User: The target is a bacterial thioesterase.

Target sequence: MYQHVHSSRYMDYVLAARFDQMERCYKMPMADFQQQGYGWFMATAQMNFKRPLGLGDRFIVRTWIEKFTLIGVMVQFQIVRILDNKLSCDGWFDYVMVSMETSRAVRLPADIRAKYEI

Starting binder sequence: GSDFITYPIALPPVKTEDGKLIDEIILVIRKPKSGKIPSREEFEKDAEVILEMLIKRVGKDKKEEIKKIIEENAKRAPEWAKELYEILRKRLQ

Structure prediction before any mutation:
């Protein structure tokens, strides 16, 4: 009977939000990276679950790049419930750019870094 | 089923004093499309929340910018969610 979102779903929401933001806000859809032979790999993530999300809940996902690394980005995020403006979940993840051919990390290209730093 | 679906509305990034760009989206959790489509009443409530958030973030005097955000999000909307964007367009007028 209990209609809570399972913890396994929260990162799906964060990543869906981040990929949509990449496309809409930065004009860098995932397909463009794939056409160049690159993919993004989540190397490490930390999530703090403070308050549940339920059926019908409306929430905001906030994300931002906290810092660039040589081979990727560290992204921080928050999920905030709209009804009461309380934090549901926060955390961070490291994304590493990898060559799809070799599966090895690659140096983040300067032109890509420049697009995020505006 | 108990699976959830969402439809995002991407908001313009907010720049902090230290130069970070904070990206936000609004997600609405719904039951799977195969189960049920939101009612008109549910779409009206969702549209009210989304429009209020857009006005707060973009500015009350910037209707054309808000309209652009709605149209950009509508292009990627799943078929079951199209009624939401129709309501958003109407309420913005």
């Amino acid at each position: 009977m209990y209609q809570h979102v399972h913890s396994s779903r929260y990162m799906d929401y964060v990543l869906a939000a981040r990929f949509d933001q990449m496309e809409r806000c930065y004009k860098m859809p995932m397909a463009d990276f794939q056409q160049q032979g690159y993919g993004w790999f989540m190397a490490t993530a930390q999530m703090n679950f403070k308050r549940p999300l339920g059926l019908g809940d409306r929430f905001i996902v906030r994300t931002w790049i906290e810092k660039f690394t040589l081979i990727g980005v560290m992204v921080q995020f928050q999920i905030v419930r709209i009804l009461d403006n309380k934090l549901s979940c926060d955390g961070w993840f490291d994304y590493v750019m990898v060559s799809m051919e070799t599966s090895r990390a690659v140096r983040l290209p300067a032109d890509i870094r420049a697009k995020y730093e505006i | 089923g108990s699976d959830f679906i969402t439809y995002p509305i991407a908001l313009p990034p907010v720049k902090t004093e230290d130069g970070k760009l904070i990206d936000e989206i609004i997600l609405v959790i719904r039951k799977p499309k195969s189960g049920k489509i939101p009612s008109r009443e549910e779409f009206e409530k969702d549209a009210e929340v989304i429009l209020e958030m857009l006005i707060k973030r973009v500015g009350k005097d910037k209707k054309e910018e808000i309209k652009k955000i709605i149209e950009e999000n509508a292009k990627r909307a799943p078929e079951w969610a199209k009624e939401l964007y129709e309501i958003l367009r109407k309420r913005l007028q």

Advisor: All structures and outcomes here come from computational prediction, with no assay behind them.

User: The first design is I29V. Binder Ile29 sits on the third strand, pairs its backbone with target Asp57, and packs against target Val5, Tyr13 and Phe59. Keep or toss, for predicted binding?

Advisor: Either; predicted binding is about the same, so the parent sequence stays. Valine loses target Val5 and Tyr13 but keeps Phe59 and pairs with both Gly56 and Asp57. A smaller branched side chain apparently suffices here.

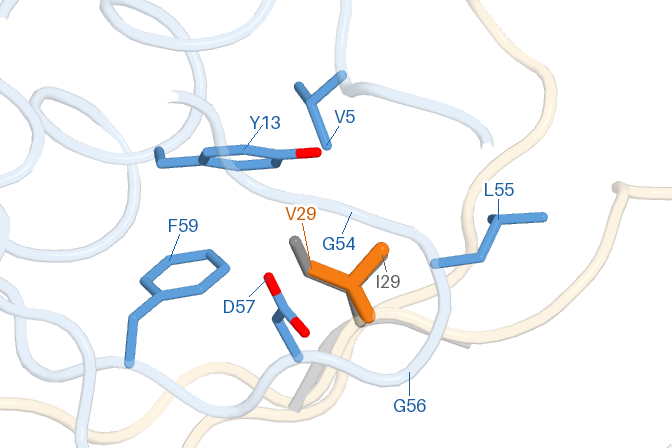
I29V, with the old side chain gray, the new one orange, and target residues including Val5, Tyr13 and Phe59 blue. The close-ups each come from a single predicted structure, whose polar contacts are dashed; the text goes by what most predictions agree on, which may be fewer bonds.

User: Next are D3E, D46Q and E72R. Binder Asp3 has no steady contact, Asp46 on the first helix forms a salt bridge with target Arg58, and Glu72 grazes target Arg24. Is my colleague right to expect poorer binding than the parent sequence?

Advisor: Yes, predicted binding is weaker, and no reliable pose emerges. Glutamine cannot make the salt bridge, and Arg72 could repel target Arg24, but neither effect is isolated.

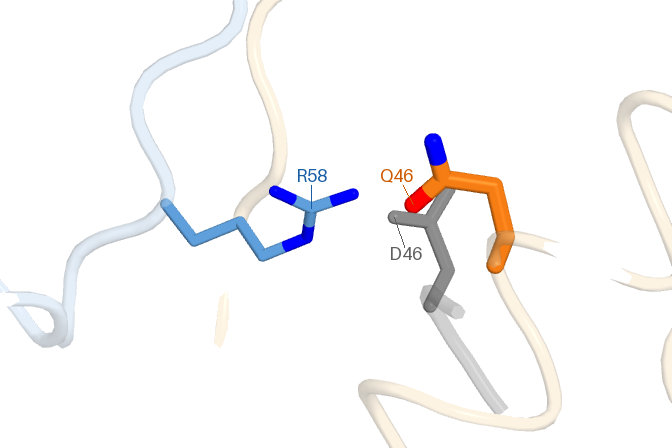
D46Q beside target Arg58.

User: Binder Lys31 rests on target Leu55, Glu42 has no steady contact, and Val49 packs against target Arg58 and Ile82. How would K31N, E42I and V49A change engagement?

Advisor: Predicted engagement is essentially unchanged, and the parent sequence stays. Asn31 only brushes target Leu55, Ile42 makes no lasting contact, and Ala49 keeps Arg58 while losing Ile82. The lost packing seems dispensable in this combination.

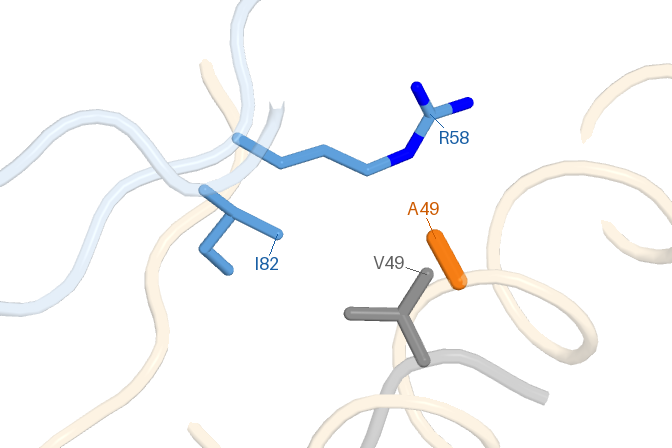
V49A with target Arg58 and Ile82.

User: Can I order K20E, E42P and V49I without worrying about losing binding? Binder Lys20 packs on target Trp64 and forms a salt bridge with target Glu66; Glu42 and Val49 are as before.

Advisor: Yes, predicted binding holds steady, though there is no gain to carry forward. Glu20 puts a like charge near target Glu66, while Pro42 grazes Arg58 and Ile49 packs against it. Tolerating this charge reversal suggests the Lys20 salt bridge is not essential.

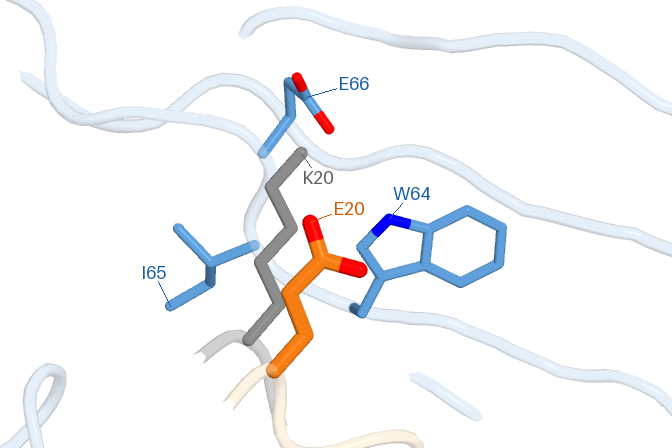
K20E near target Trp64 and Glu66.

User: Now K20N, D23H and I29Y. Binder Asp23, on the third strand, forms a salt bridge with target Arg18, contacts Gln21 and Tyr26, and pairs with Thr63. Lys20 and Ile29 have their original contacts. Does this design still hold on as well?

Advisor: Just as well in the prediction, so the parent sequence remains. Asn20 keeps target Trp64. His23 gives up the salt bridge but adds a hydrogen bond to Gln21 and packing on Cys25. Tyr29 trades Tyr13 and Phe59 for Gly54 and Leu55. Backbone pairing survives, which may explain the tolerance.

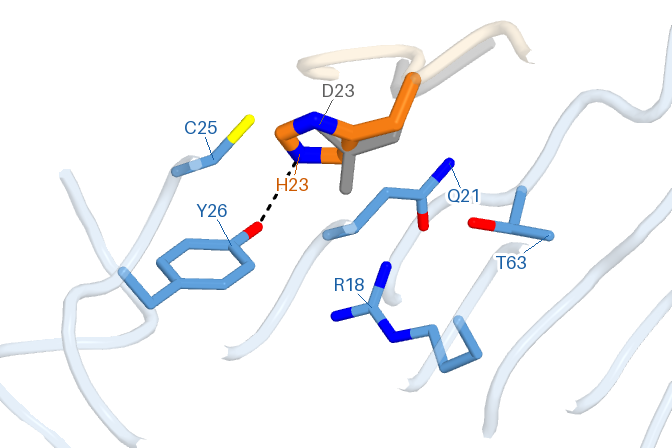
D23H among target Arg18, Gln21, Cys25, Tyr26 and Thr63.

User: Consider I29L, K45F, E72F and R76E. Binder Ile29 lies against target Val5, Tyr13 and Phe59, Lys45 grazes Arg58, and Glu72 grazes Arg24. Binder Arg76 forms a salt bridge with target Glu23 and rests on Arg24. Keep or toss?

Advisor: Toss; predicted binding worsens, with no dependable pose. Glu76 could repel target Glu23, and phenylalanines in place of charged helix residues may suit the fold poorly. No single edit can be blamed.

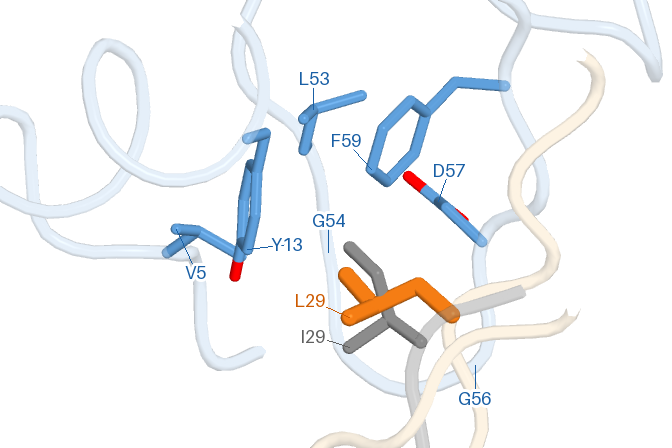
I29L with target Val5, Tyr13 and Phe59.

User: My colleague expects F4L, R30E, D46E and N73D to bind more poorly. Binder Phe4 packs on target Val5 and Leu55, Arg30 and Asp46 lie by target Arg58, and Asn73 hydrogen-bonds to target Arg24. Is that so?

Advisor: Yes, the prediction is for weaker binding, without a settled pose. Adding acids near target arginines looks attractive, so simple charge matching does not explain this. Losing the Phe4 ring from its hydrophobic patch is one possibility.

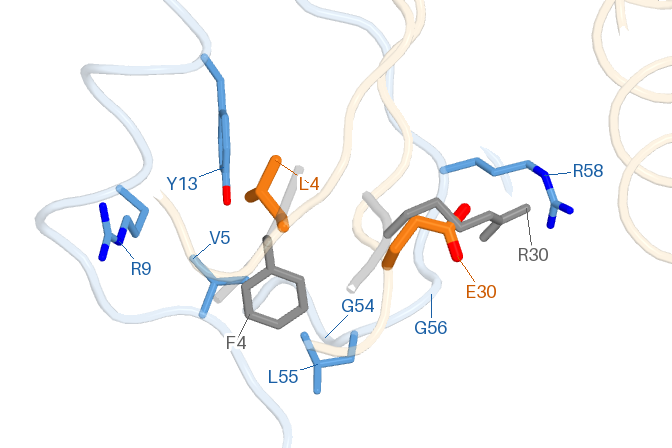
F4L and R30E with target Val5, Leu55 and Arg58.

User: How would D3Q, K15F and K20F change engagement? Binder Asp3 has no steady partner, Lys15 hydrogen-bonds to the backbone of target Ile118, and Lys20 meets target Trp64 and Glu66.

Advisor: They weaken predicted engagement and leave the placement uncertain. A phenylalanine side chain cannot donate the hydrogen bond to target Ile118. Since position 20 has tolerated other edits, Lys15 is a reasonable suspect, though not an isolated one.

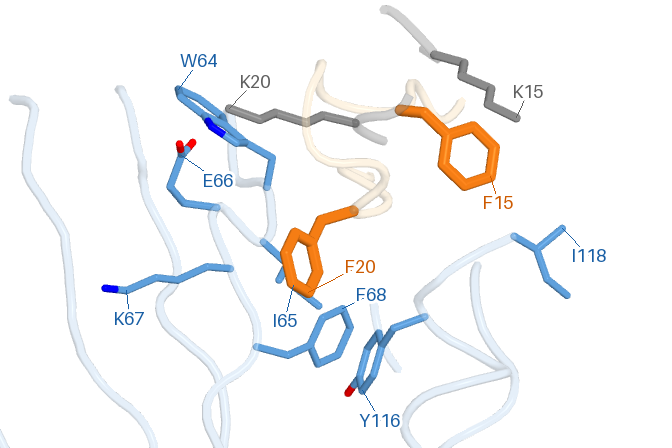
K20F and K15F, laid onto the parent pose, near target Trp64, Glu66 and Ile118.

User: Can I order F4E, L21Q, I22Q and D46E without losing binding? Binder Phe4 covers target Val5 and Leu55, Leu21 touches Tyr26 and Ile118, Ile22 touches Arg62 and Trp64, and Asp46 pairs with Arg58.

Advisor: No, predicted binding drops, and the binder finds no convincing pose. Making hydrophobic side chains polar probably undermines packing at both ends of the interface, although their separate effects are unknown.

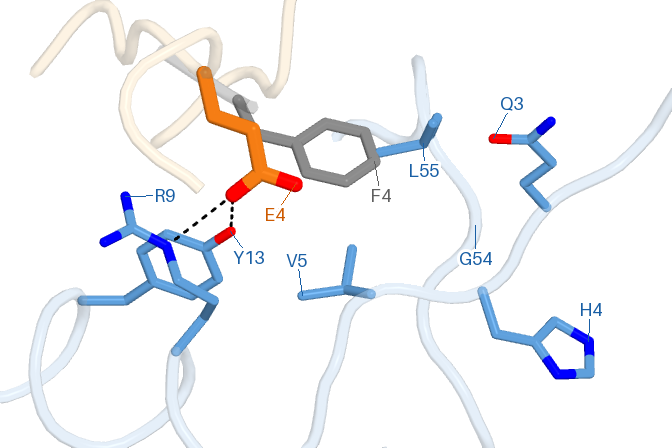
F4E near target Val5, Tyr13 and Leu55.

User: G1S changes the binder's first residue, a loop glycine with no steady target contact. Does it still hold on as well?

Advisor: Yes, and far better in the prediction, so G1S joins the parent sequence. Ser1 only brushes target Gln3 and His6. Elsewhere, binder Ser2, Leu11 and Leu21 gain backbone hydrogen bonds to target Arg9, Arg24 and Gln21, respectively, while the Asp23–Arg18 and Arg76–Glu23 binder–target salt bridges disappear. The binder may seat differently, but the serine's own contacts do not explain so large a gain.

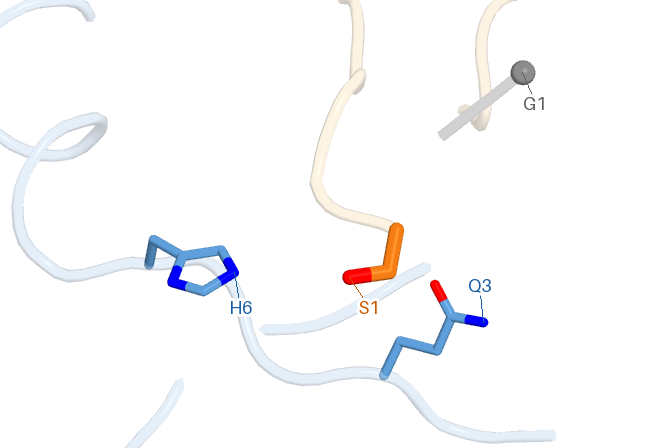
G1S near target Gln3 and His6, with the old binder laid onto the new pose.

User: Next come P13E, L27F, V49K and I50V. Binder Pro13 touches target Cys25, Leu27 packs on Tyr13, Phe59 and Val61, Val49 meets Arg58 and Ile82, and Ile50 has no steady contact. Keep or toss?

Advisor: Toss; predicted binding is far worse, and no trustworthy pose remains. Phe27 may crowd its hydrophobic site, Lys49 may repel target Arg58, and losing proline may loosen the loop. Any of these could contribute.

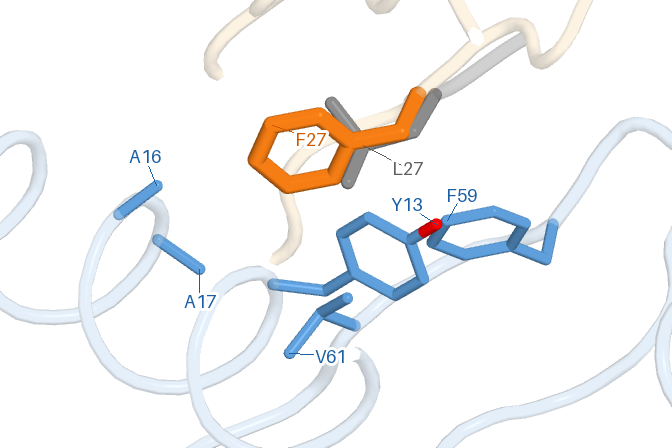
L27F with target Tyr13, Phe59 and Val61.

User: Is my colleague right that K20I, L21A, D46T and V49D should bind more poorly? Binder Lys20 meets target Trp64 and Glu66. Leu21 now packs on target Cys25 and Tyr26 and hydrogen-bonds to Gln21, while Asp46 and Val49 contact Arg58.

Advisor: Yes, predicted binding is much weaker. Ile20 keeps only target Trp64, Ala21 merely skims its neighbours, and Thr46 loses Arg58. Asp49 forms a replacement salt bridge with Arg58, apparently not enough to offset the combined losses.

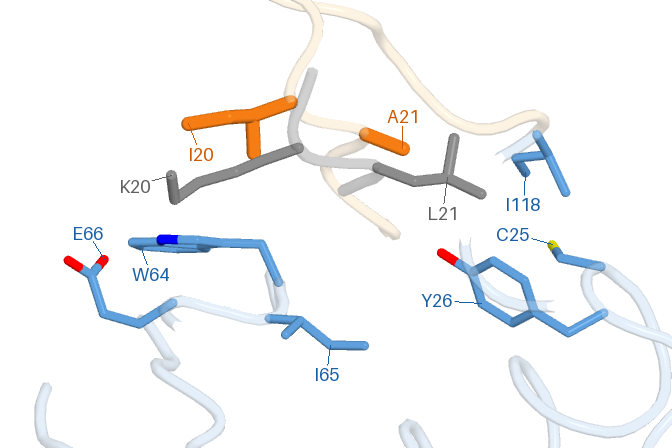
L21A and K20I with target Cys25, Tyr26, Trp64 and Glu66.

User: How would L11Y, E24M, K45I and V49L change engagement? Binder Leu11 hydrogen-bonds through its backbone to target Arg24. Binder Glu24 packs on target Ile60 and forms a salt bridge with Arg62, while Lys45 and Val49 lie by Arg58.

Advisor: Predicted engagement falls sharply, with no reliable pose. Methionine cannot keep the salt bridge to target Arg62, and tyrosine may be too bulky for the loop. The combination prevents a firmer assignment.

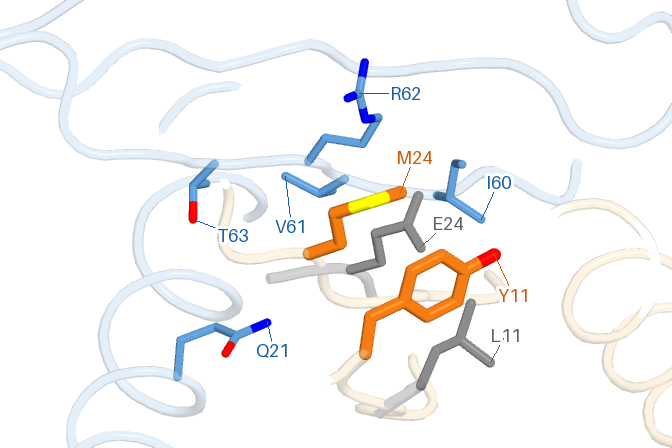
E24M and L11Y with target Gln21, Ile60 and Arg62.

User: Can I order T6N, L11F, L21A and D46R without losing binding? Binder Thr6 touches target Tyr13, Leu11 bonds to Arg24, Leu21 rests on Cys25 and Tyr26, and Asp46 pairs with Arg58.

Advisor: No, predicted binding drops steeply and the pose is unresolved. Arg46 would turn attraction to target Arg58 into repulsion, and Ala21 again removes hydrophobic bulk. Both are plausible causes, but neither is tested alone.

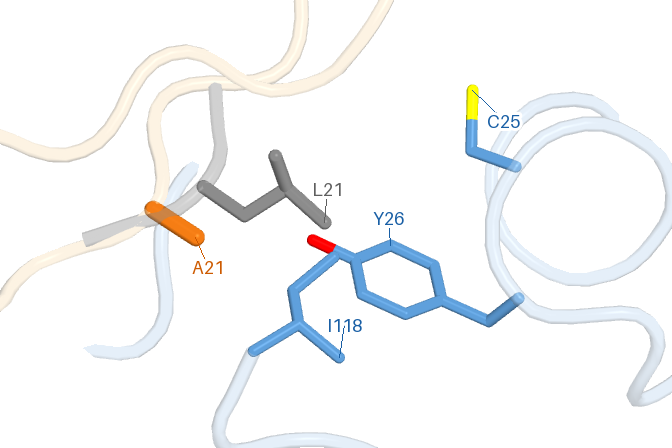
L21A near target Cys25, Tyr26 and Ile118.

User: Now I5L, A10S, D23N and L27I. Binder Ile5 has no steady contact, and Ala10 packs on target Arg24. Asp23 now forms a salt bridge with target Arg24 but lies close to Asp20, and Leu27 meets Tyr13, Phe59 and Val61. Does this design hold on as well?

Advisor: Yes, and better by prediction, so all these edits enter the parent sequence. Ser10 adds a hydrogen bond to target Asp20. Asn23 hydrogen-bonds to target Asp20, Arg24 and the Ala17 backbone, keeping its pairing with Thr63. Ile27 retains the same partners, and Leu5 has none. Replacing an acid–acid approach with hydrogen bonds plausibly helps, though the credit belongs to the set.

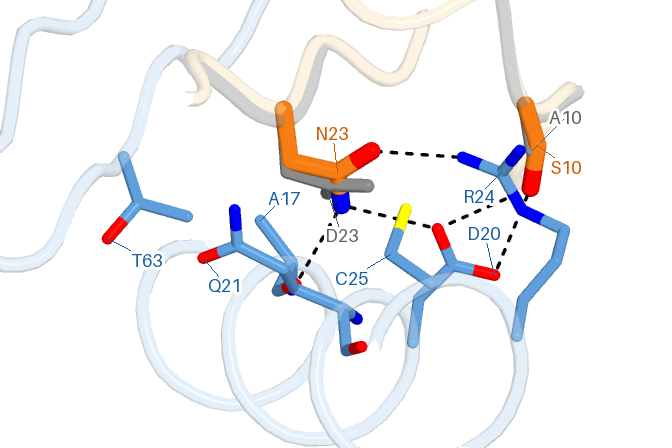
D23N and A10S with target Ala17, Asp20, Gln21 and Arg24.

User: Binder Ile29 now packs on target Tyr13 and Phe59 and pairs with Gly56 and Asp57. I29F: keep or toss?

Advisor: Toss; predicted binding is far worse. Phe29 keeps the backbone pairing but leaves target Tyr13 and Phe59 for Val5 and Leu55. The ring may fit this parent poorly, but tyrosine made a similar move without penalty in an earlier combination, so these contacts do not fully explain the loss.

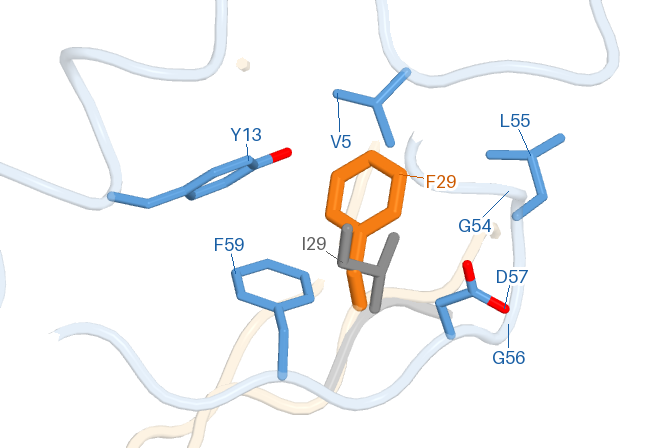
I29F among target Val5, Tyr13, Leu55 and Phe59.

User: My colleague expects K31R, K45E and M53V to bind more poorly. Binder Lys31 packs on target Leu55, Lys45 grazes Arg58, and Met53 touches Ile60 and Ile82. Is that true?

Advisor: No, predicted binding is stronger, and these edits pass into the parent sequence. Glu45 forms a salt bridge with target Arg58, alongside binder Asp46. Arg31 only brushes target Leu55, and Val53 keeps just Ile82. The added charge pair is the likeliest benefit, although it is not isolated.

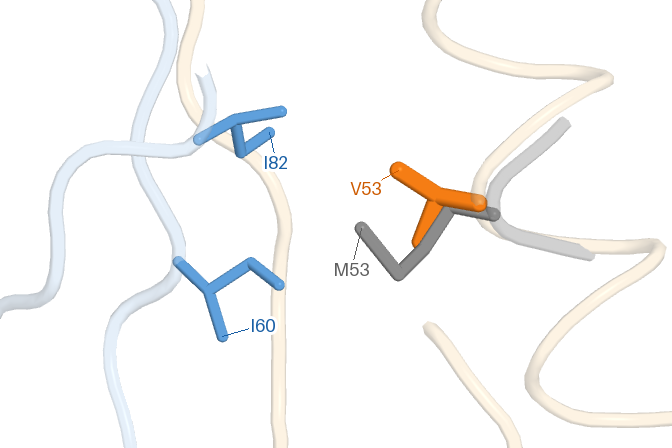
M53V with target Ile60 and Ile82.

User: How would L11V, K15R, I25H and E45N change engagement? Binder Leu11 and Lys15 hydrogen-bond to target Arg24 and Ile118, respectively. Ile25 packs on target Ala16, Ala17, Asp20 and Val61 and pairs with the Val61 backbone, while Glu45 meets Arg58.

Advisor: They greatly weaken predicted engagement, so the parent sequence stays. Val11 and Arg15 preserve their hydrogen bonds. His25 abandons the packing site and backbone pairing to contact target Arg62, and Asn45 loses the salt bridge. Disrupting the middle of the paired strand probably matters, perhaps compounded by the lost charge.

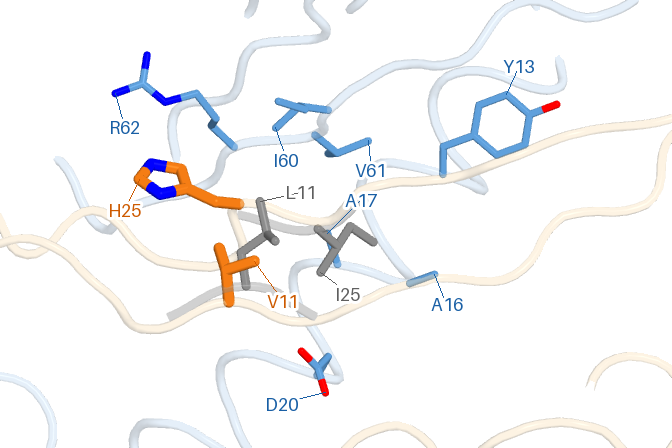
I25H and L11V with target Ala16, Ala17, Val61 and Arg62.

User: Which design is best overall?

Advisor: The one carrying G1S, I5L, A10S, D23N, L27I, K31R, K45E and M53V. It has a confidently modelled interface and far better predicted binding than the start.

Final binder sequence: SSDFLTYPISLPPVKTEDGKLINEIIIVIRRPKSGKIPSREEFEEDAEVILEVLIKRVGKDKKEEIKKIIEENAKRAPEWAKELYEILRKRLQ

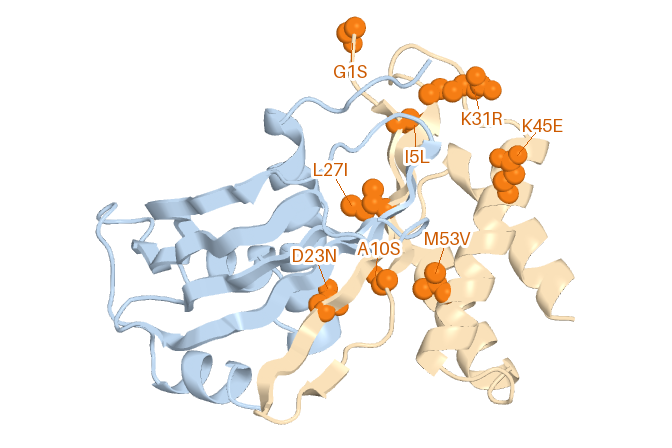
The final complex, with the target pale blue, the binder pale orange, and side chains that differ from the start as orange spheres.

User: What does this target want from a binder?

Advisor: The predictions favor a strand whose positions 23, 25, 27 and 29 pair with the target backbone from Thr63 to Gly56. Branched hydrophobic side chains at 25, 27 and 29 suit the surface around target Tyr13, Ala17, Phe59 and Val61. Binder Phe4, Leu21 and Ile22 supply packing at either end.

They also favor neutral hydrogen-bonding residues at binder positions 10 and 23, facing target Asp20 and Arg24, and acids at 24, 45 and 46, facing target Arg62 and Arg58. Serine at position 1 gives the clearest isolated gain, for uncertain reasons. Binder positions 20 and 49 tolerate some variation.

The predictions argue against phenylalanine at 29 and, less firmly because the edits come in groups, against histidine at 25, small or polar residues at 21, and positive charges facing target Arg58.